# Side-chain changes in a minibinder against the D3 protein

The binder covers a mostly helical surface near the C-terminus of the D3 protein, where leucine, phenylalanine and valine side chains form a nonpolar patch edged by polar residues and loops. All structures and outcomes described here are computed predictions, not laboratory measurements.

Target sequence: MAFEWTDEAFAMIADKYDEALEAMVAAHRENNPSDESTDDELKGKYTTEALAEAVEGTDATVAGARMKLAKAGRYFKKPEGAKKTAKTASTSKGGGRTSKAEAQAALISVLTGKLGIDEASLEMDQFEKLTGKFAQHLADVLNTVNVA

Starting binder, 68 residues: SKFFMRHSAKKREMLQLVRKVFQMILDAMKEKTKDMKDKKEKERILQQVRDANAKAFTFAEKMDNFDD

A model of the two together, with the target as the first chain:
């Protein structure tokens, strides 16, 4: 089914995304009272999970919803490490700002480069379902394999 | 309450996905190495892939975030 991005559909998904973020931040603070992270940092931590909840039950994809939210300035980007690297907003951030997509790309790169697997033999829709945390870990572990 | 069962179902689905991805990677490596003449090297490569998959599966079993 093709999903149509009407103004009403966007508003619904954006509202669900914001609500899910607030719920996850609240739950995080209840479970981690000594955590000094800001609300924006926690929203970045849960951004992909909240987005998945926002599109649940619709034909929208996470990637499509992320793009729409980002274009509207409502997307909370995942932190790219401990250094708070979200400072160069208009240039280097737009293309690879989610750790999920970057981690999945790293995994594919290890598979096709280091392991020499033909990219055409990989079912990309399966890899798109992997969490960023797992995809990065698998990429790291596979990077230790010596096939040459 | 059912919240623990819901968490287990999401974890089970994630682990099933992980197993599918592992099998796809292993099958692709078997196909890539299918024509290798050095059988000892072929098996060494495949065993390293299996070991990597096992390490990653252990990591997946300990994850508490199953959504993207």
């Amino acid at each position: 089914m093709a999903f149509e991005w009407t103004d009403e559909a966007f508003a619904m998904i954006a509202d669900k995304y914001d609500e899910a973020l607030e719920a996850m931040v609240a739950a995080h603070r209840e479970n981690n009272p000594s955590d000094e992270s800001t609300d924006d940092e926690l929203k970045g931590k849960y951004t992909t999970e909240a987005l998945a909840e926002a599109v649940e039950g619709t034909d929208a994809t996470v990637a499509g919803a992320r793009m729409k939210l980002a274009k509207a300035g409502r997307y909370f980007k995942k932190p790219e490490g401990a250094k708070k690297t979200a400072k160069t907003a208009s240039t280097s951030k737009g293309g690879g700002r989610t750790s999920k997509a970057e981690a999945q790309a790293a995994l594919i790169s290890v598979l096709t480069g280091k392991l020499g697997i033909d990219e055409a033999s990989l079912e990309m829709d399966q890899f798109e379902k992997l969490t960023g945390k797992f995809a990065q870990h698998l990429a790291d572990v596979l990077n230790t394999v010596n096939v040459a | 309450s059912k919240f623990f069962m819901r968490h287990s179902a999401k974890k089970r689905e994630m682990l099933q996905l992980v197993r599918k991805v592992f099998q796809m990677i292993l099958d692709a490596m078997k196909e890539k190495t299918k024509d290798m003449k050095d059988k000892k090297e072929k098996e060494r490569i495949l065993q390293q892939v299996r070991d990597a998959n096992a390490k990653a599966f252990t990591f997946a079993e300990k994850m508490d975030n199953f959504d993207d």

The binder's first helix runs across target L111, L115, I117, F127 and L130. Its second helix meets target H137, V141 and V147, and both reach target F134. Each mutant is made from, and compared with, the best design so far, called the template.

1. What does K32A do, given that binder K32, on the first helix, rests against target L115 and G116? The mutant scores level with the template, which stays. Alanine only grazes G116, and binder M14 loses contact with target T131. The lysine's contacts at this edge seem to contribute little.

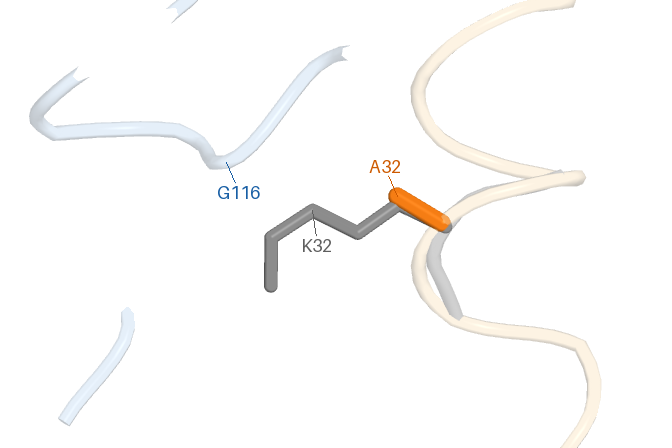
K32A near target G116, with the old side chain in gray, the new one in orange and the target's residues in blue. Dashes in these pictures mark polar contacts in a single prediction; the description keeps to bonds found in a majority of the models.

2. The binder's last residue, D68, touches target K100 and T131. How does D68T fare? It makes no appreciable difference and is not kept. Threonine just brushes K100, and binder M14 again parts from T131. A chain end is often mobile, which may explain why weakening its contacts costs so little.

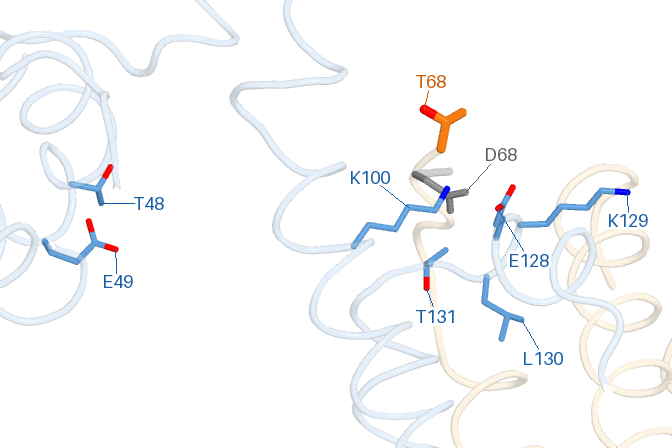
D68T with nearby target residues, including K100, K129, L130 and T131.

3. Binder V18, on the first helix, lies against target F134. What follows from V18W? The result is a predicted loss, so valine stays. Tryptophan still meets F134, but the binder shifts on the target. The large indole probably needs more room than this site offers.

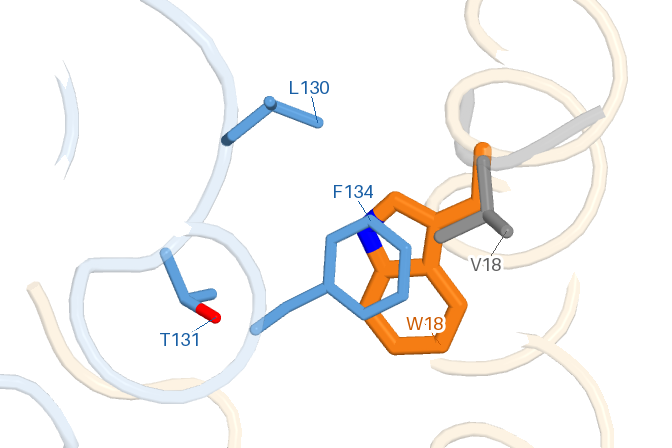
V18W beside target L130, T131 and F134, with the old binder laid onto the new pose.

4. How does K32R compare, keeping a positive charge where lysine touches target L115 and G116? It scores about the same, and lysine is retained. Arginine keeps both contacts and hydrogen-bonds to the L115 backbone, while the pose moves and binder M14 leaves target T131 and F134. With alanine, lysine and arginine all comparable, the position appears permissive.

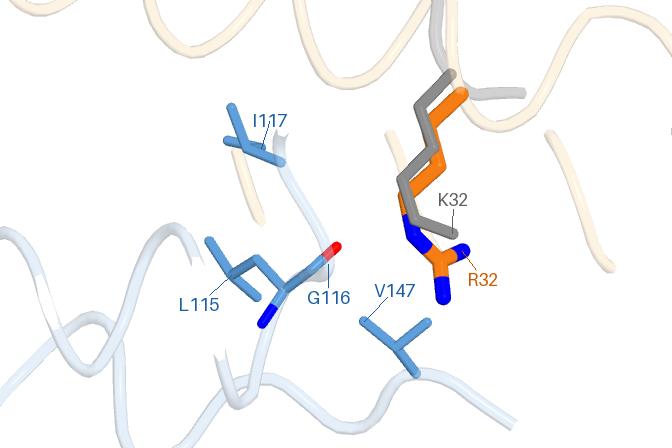
K32R with target L115, G116, I117 and V147.

5. On the second helix, binder F59 contacts target K133, F134 and H137. What is the effect of F59L? The mutant is predicted to bind worse and is dropped. Leucine reaches only H137, and binder M14 loses target T131. The broad aromatic ring likely spans this stretch of target helix in a way that a smaller aliphatic group cannot.

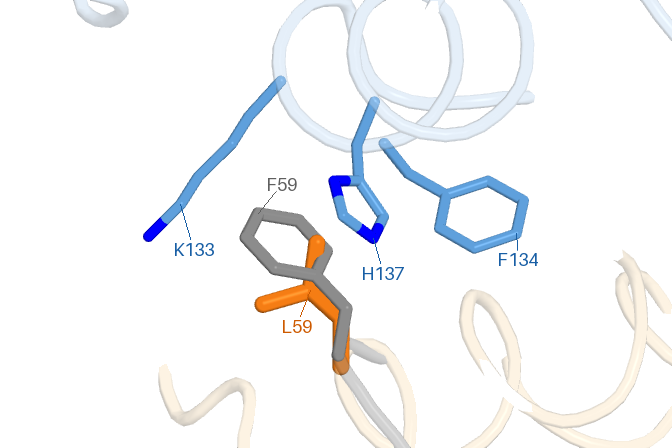
F59L facing target K133, F134 and H137.

6. Binder N65 sits in the C-terminal loop without a lasting target contact. Does N65K alter the prediction? Not noticeably, and the template stands. Lysine finds no regular partner either, so its added charge probably remains in solvent.

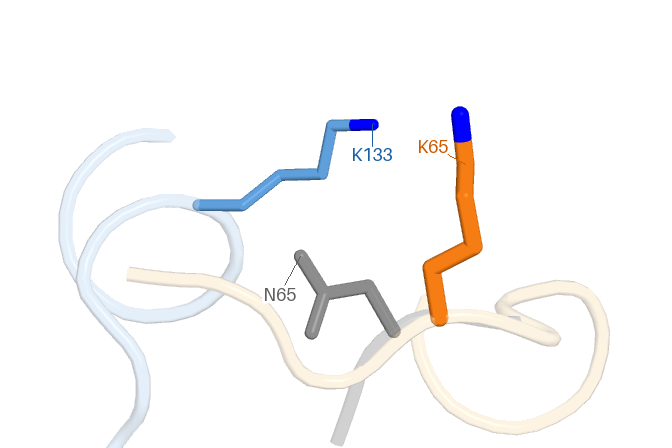
N65K near target K133, with the old binder laid onto the new pose.

7. What happens with D35G, in the loop between the binder's helices, where aspartate has no settled contact with the target? The outcome is neutral, and aspartate stays. Glycine makes no such contact either. This connector seems to tolerate both the lost charge and the added backbone freedom.

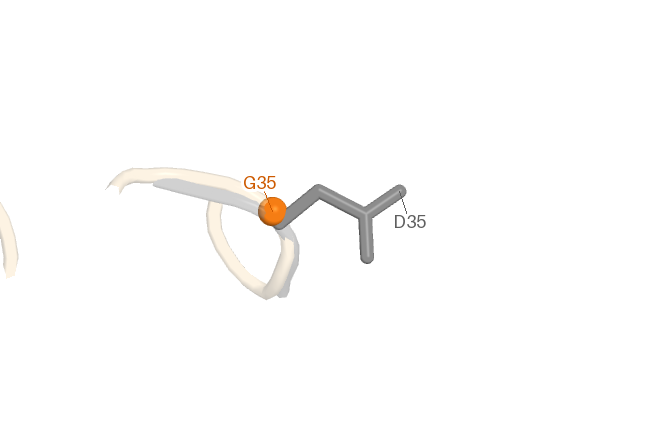
D35G, with no target residue close enough to be drawn.

8. Binder L17, on the first helix, sits against target Q126, K129 and L130. Where does L17Y rank? It scores far below the template and is discarded. Tyrosine hydrogen-bonds to the backbone of target L122 and touches L122, Q126, F127 and L130, but the binder is displaced. Binder M24 gains target S121 and binder I25 gains target L115 and L142, while binder M14 loses target T131 and F134 and binder V21 loses target F127. Accommodating the long ring apparently imposes a poorer overall fit, despite the new contacts.

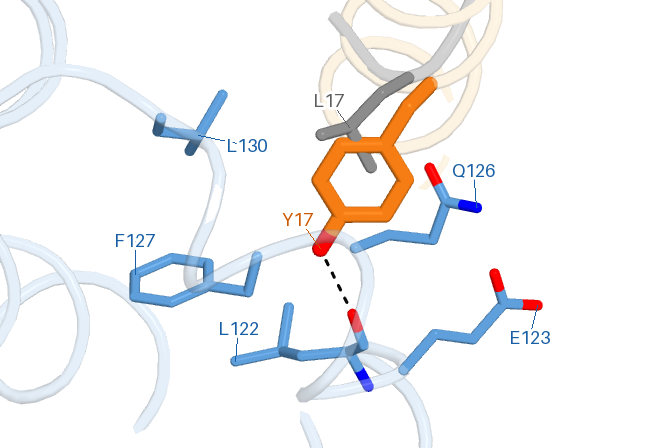
L17Y among target L122, E123, Q126, F127 and L130.

9. Early in the first helix, binder S8 has no consistent target contact. What does S8M bring? It brings a predicted gain and becomes the template. Methionine has no consistent contact in this mutant either, so the contacts do not explain the result. One possibility is that methionine, which favors helices more than serine does, steadies this end of the binder.

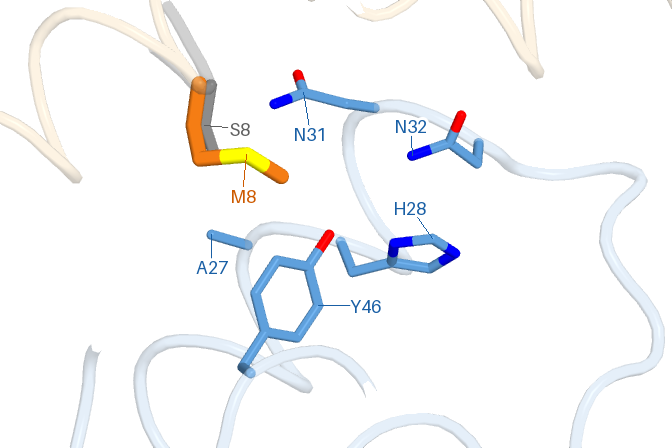
S8M with target A27, H28, N31, N32 and Y46.

10. About a turn along the helix, binder K11 also lacks a stable target partner. How does K11N turn out? The predicted loss is large, and lysine stays. Asparagine has no stable partner, the pose shifts, and binder F59 loses target K133. Asparagine's low helix propensity or the removal of a positive charge could be responsible, though the contacts establish neither.

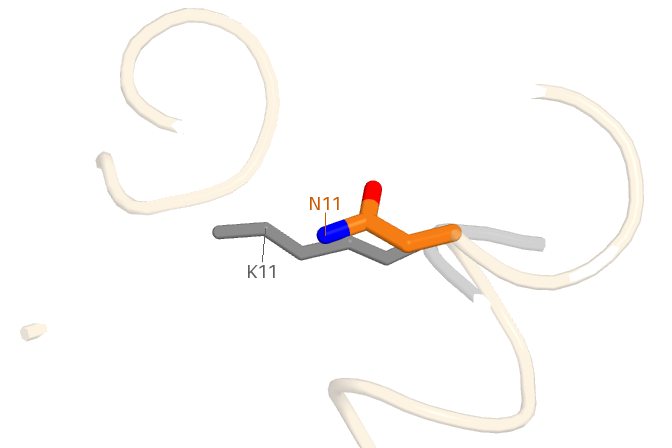
K11N, with the old binder laid onto the new pose and no target residue near enough to show.

11. Binder I25, on the first helix, touches target L111. What comes of I25M? The two designs are about even, so isoleucine remains. Methionine keeps L111 and extends to target L142. Elsewhere, binder R12 forms a salt bridge with target E30, and binder Q48 loses target V145. The flexible chain appears to fit without offering a net advantage.

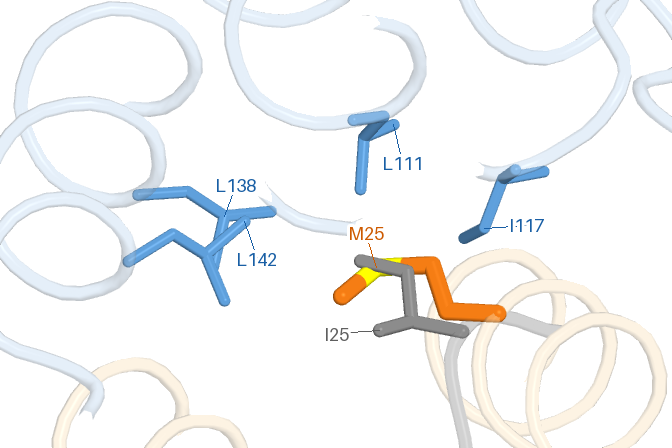
I25M among target L111, I117, L138 and L142.

12. What about I25L, which replaces the same isoleucine against target L111 with its isomer? This mutant scores below the template and is set aside. Leucine still touches L111, but binder M29 loses target L115. Since unbranched methionine is tolerated, the likely problem is leucine's particular shape, whose fork farther from the backbone may disturb neighboring packing.

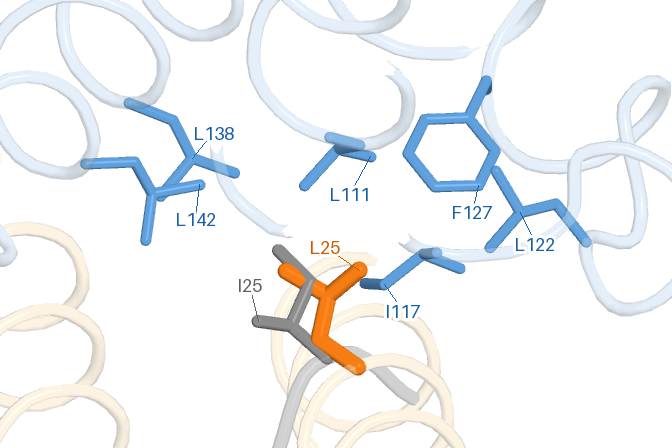
I25L with target L111, I117, L122, F127, L138 and L142.

13. Binder F22, on the first helix, contacts target F134 and L138. Which way does F22L go? It is predicted to bind better and joins S8M in the template. Leucine retains L138 and gives up F134. The smaller side chain may ease crowding around F134, which several other binder residues also meet, although the contacts alone do not show this.

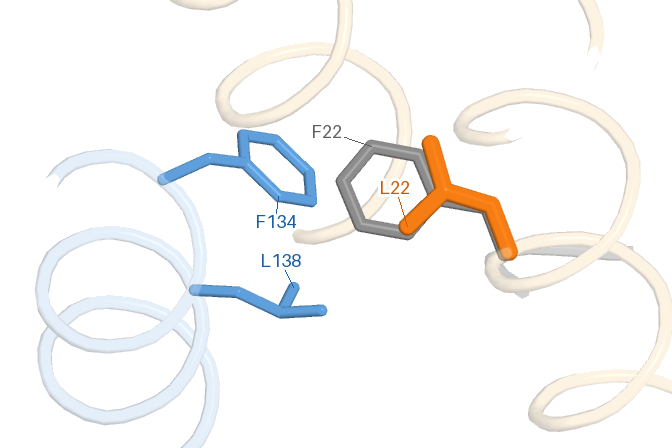
F22L beside target F134 and L138.

14. In the current template, D64 in the binder's C-terminal loop forms a salt bridge with target K45. What does D64P do? It gives a predicted loss, so aspartate stays. Proline has no persistent target contact, and binder M63 loses target T131, although binder D68 gains a backbone hydrogen bond to target K100. The missing charge pair is the likely cause, perhaps compounded by proline's rigid backbone.

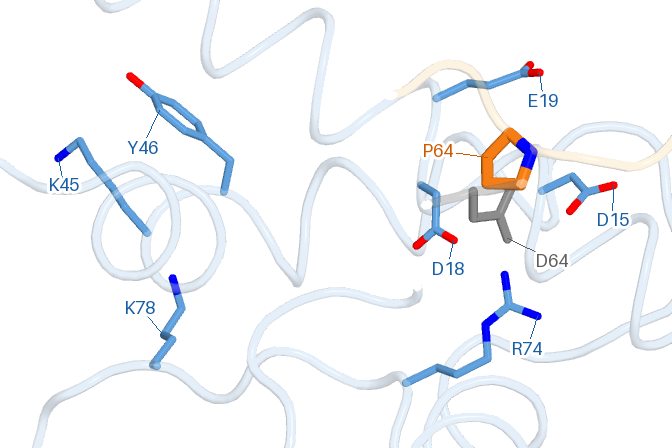
D64P with nearby target residues, including K45, Y46, R74 and K78.

15. Binder M14, on the first helix, no longer has a steady target contact in this template. How does M14F compare? The prediction is essentially unchanged, and methionine is kept. Phenylalanine does reach target F134, but another contact with that well-covered ring seems to add little.

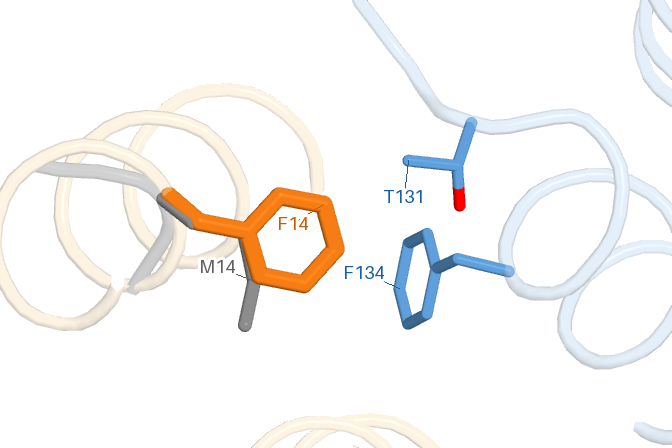
M14F near target T131 and F134.

16. Binder K2, at the start of the first helix, does not regularly touch the target. What follows from K2N? The mutant scores on a par with the template and is not carried forward. Asparagine also lacks a partner, while binder M63 picks up target K133. Asparagine may be easier to accommodate at a helix end than farther in, at position 11.

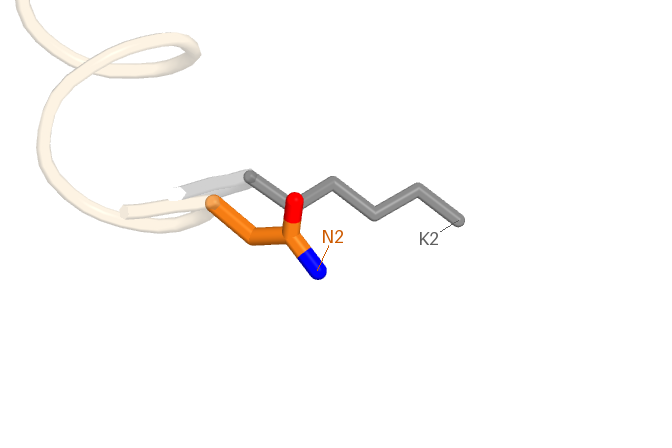
K2N, with no target residue within drawing distance.

17. On the second helix, binder E41 only skims target V147 and A148. What does the charge reversal E41K produce? Neither gain nor loss is predicted, and glutamate stays. Lysine settles against A148. Binder I25 and A52 gain contacts with target F127 and V141, respectively, and binder K32 hydrogen-bonds to the target G116 backbone. This peripheral site seems to accept either charge.

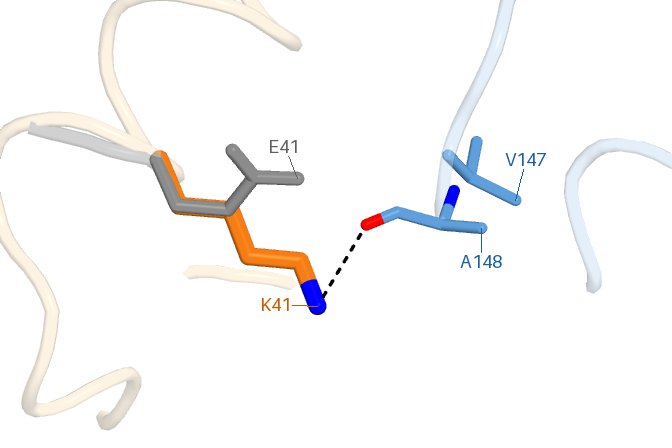
E41K next to target V147 and A148.

18. How does L17N fare, placing a small polar group where leucine meets target Q126, K129 and L130? It comes out about level, so leucine remains. Asparagine keeps only K129, binder K20 loses target Q126, and binder Q48 no longer rests against target N146. Together with L17Y, this suggests that position 17 is more sensitive to excess bulk than to lost nonpolar contact.

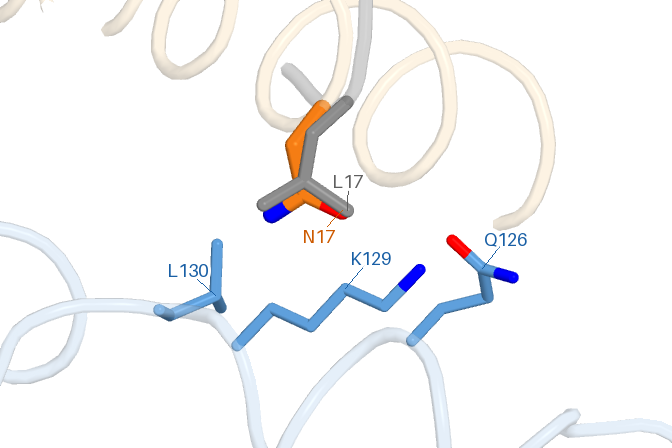
L17N facing target Q126, K129 and L130.

19. What is the effect of D64W, which puts an aromatic side chain in place of the aspartate paired with target K45? The mutant is predicted to bind worse and is not kept. Tryptophan finds no lasting partner. Binder M63 trades target T131 for K133, while binder Q48 and D68 lose their packing against target N146 and K100, respectively. Two very different replacements both remove the salt bridge and both score lower, which points to the charge pair as the useful feature.

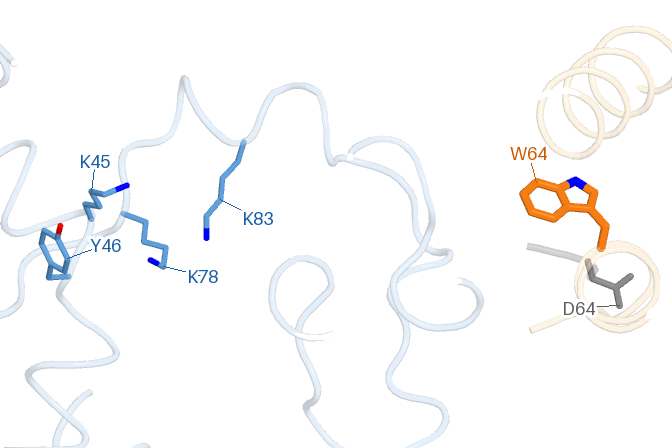
D64W with target K45, Y46, K78 and K83.

The best design overall is S8M+F22L, which scores far above the start and has a confidently predicted interface.

Final binder: SKFFMRHMAKKREMLQLVRKVLQMILDAMKEKTKDMKDKKEKERILQQVRDANAKAFTFAEKMDNFDD

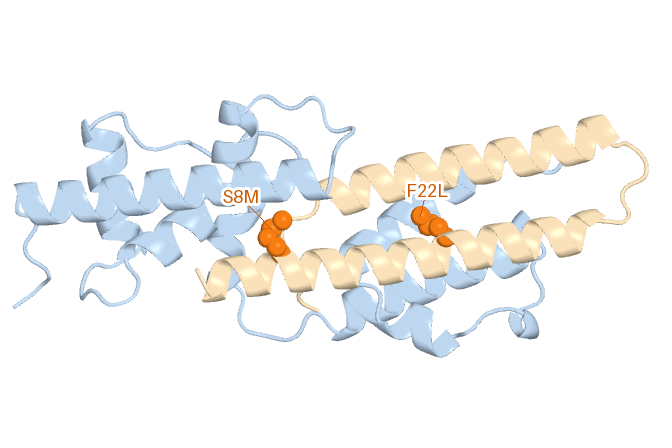
The final complex, with the target in pale blue, the binder in pale orange and the side chains changed by S8M+F22L as orange spheres.

The predictions favor a binder that covers the target's nonpolar patch with closely fitted side chains. Binder V18, A56, F59, A60 and M63 surround target F134, while binder V21, L22, M24, I25, A28 and M29 cover the adjoining leucines, I117 and F127. Among the positions varied, the preferences are an aromatic ring at 59, leucine over phenylalanine at 22, and isoleucine or methionine at 25.

Around that core, they favor aspartate at binder position 64, opposite target K45, along with lysine at 11 and methionine at 8. In the final model, binder M8 touches target A27, as does binder F4. Binder R44 and Q48 hydrogen-bond to the target's C-terminal backbone, though no mutant tests their importance.

The changes to avoid, according to the predictions, are bulky aromatics at binder positions 17 and 18, leucine at 25 or 59, asparagine at 11, and loss of the acidic group at 64. Positions 2, 14, 32, 35, 41, 65 and 68 tolerate the changes tried. Against this surface, fit appears to matter more than adding contacts.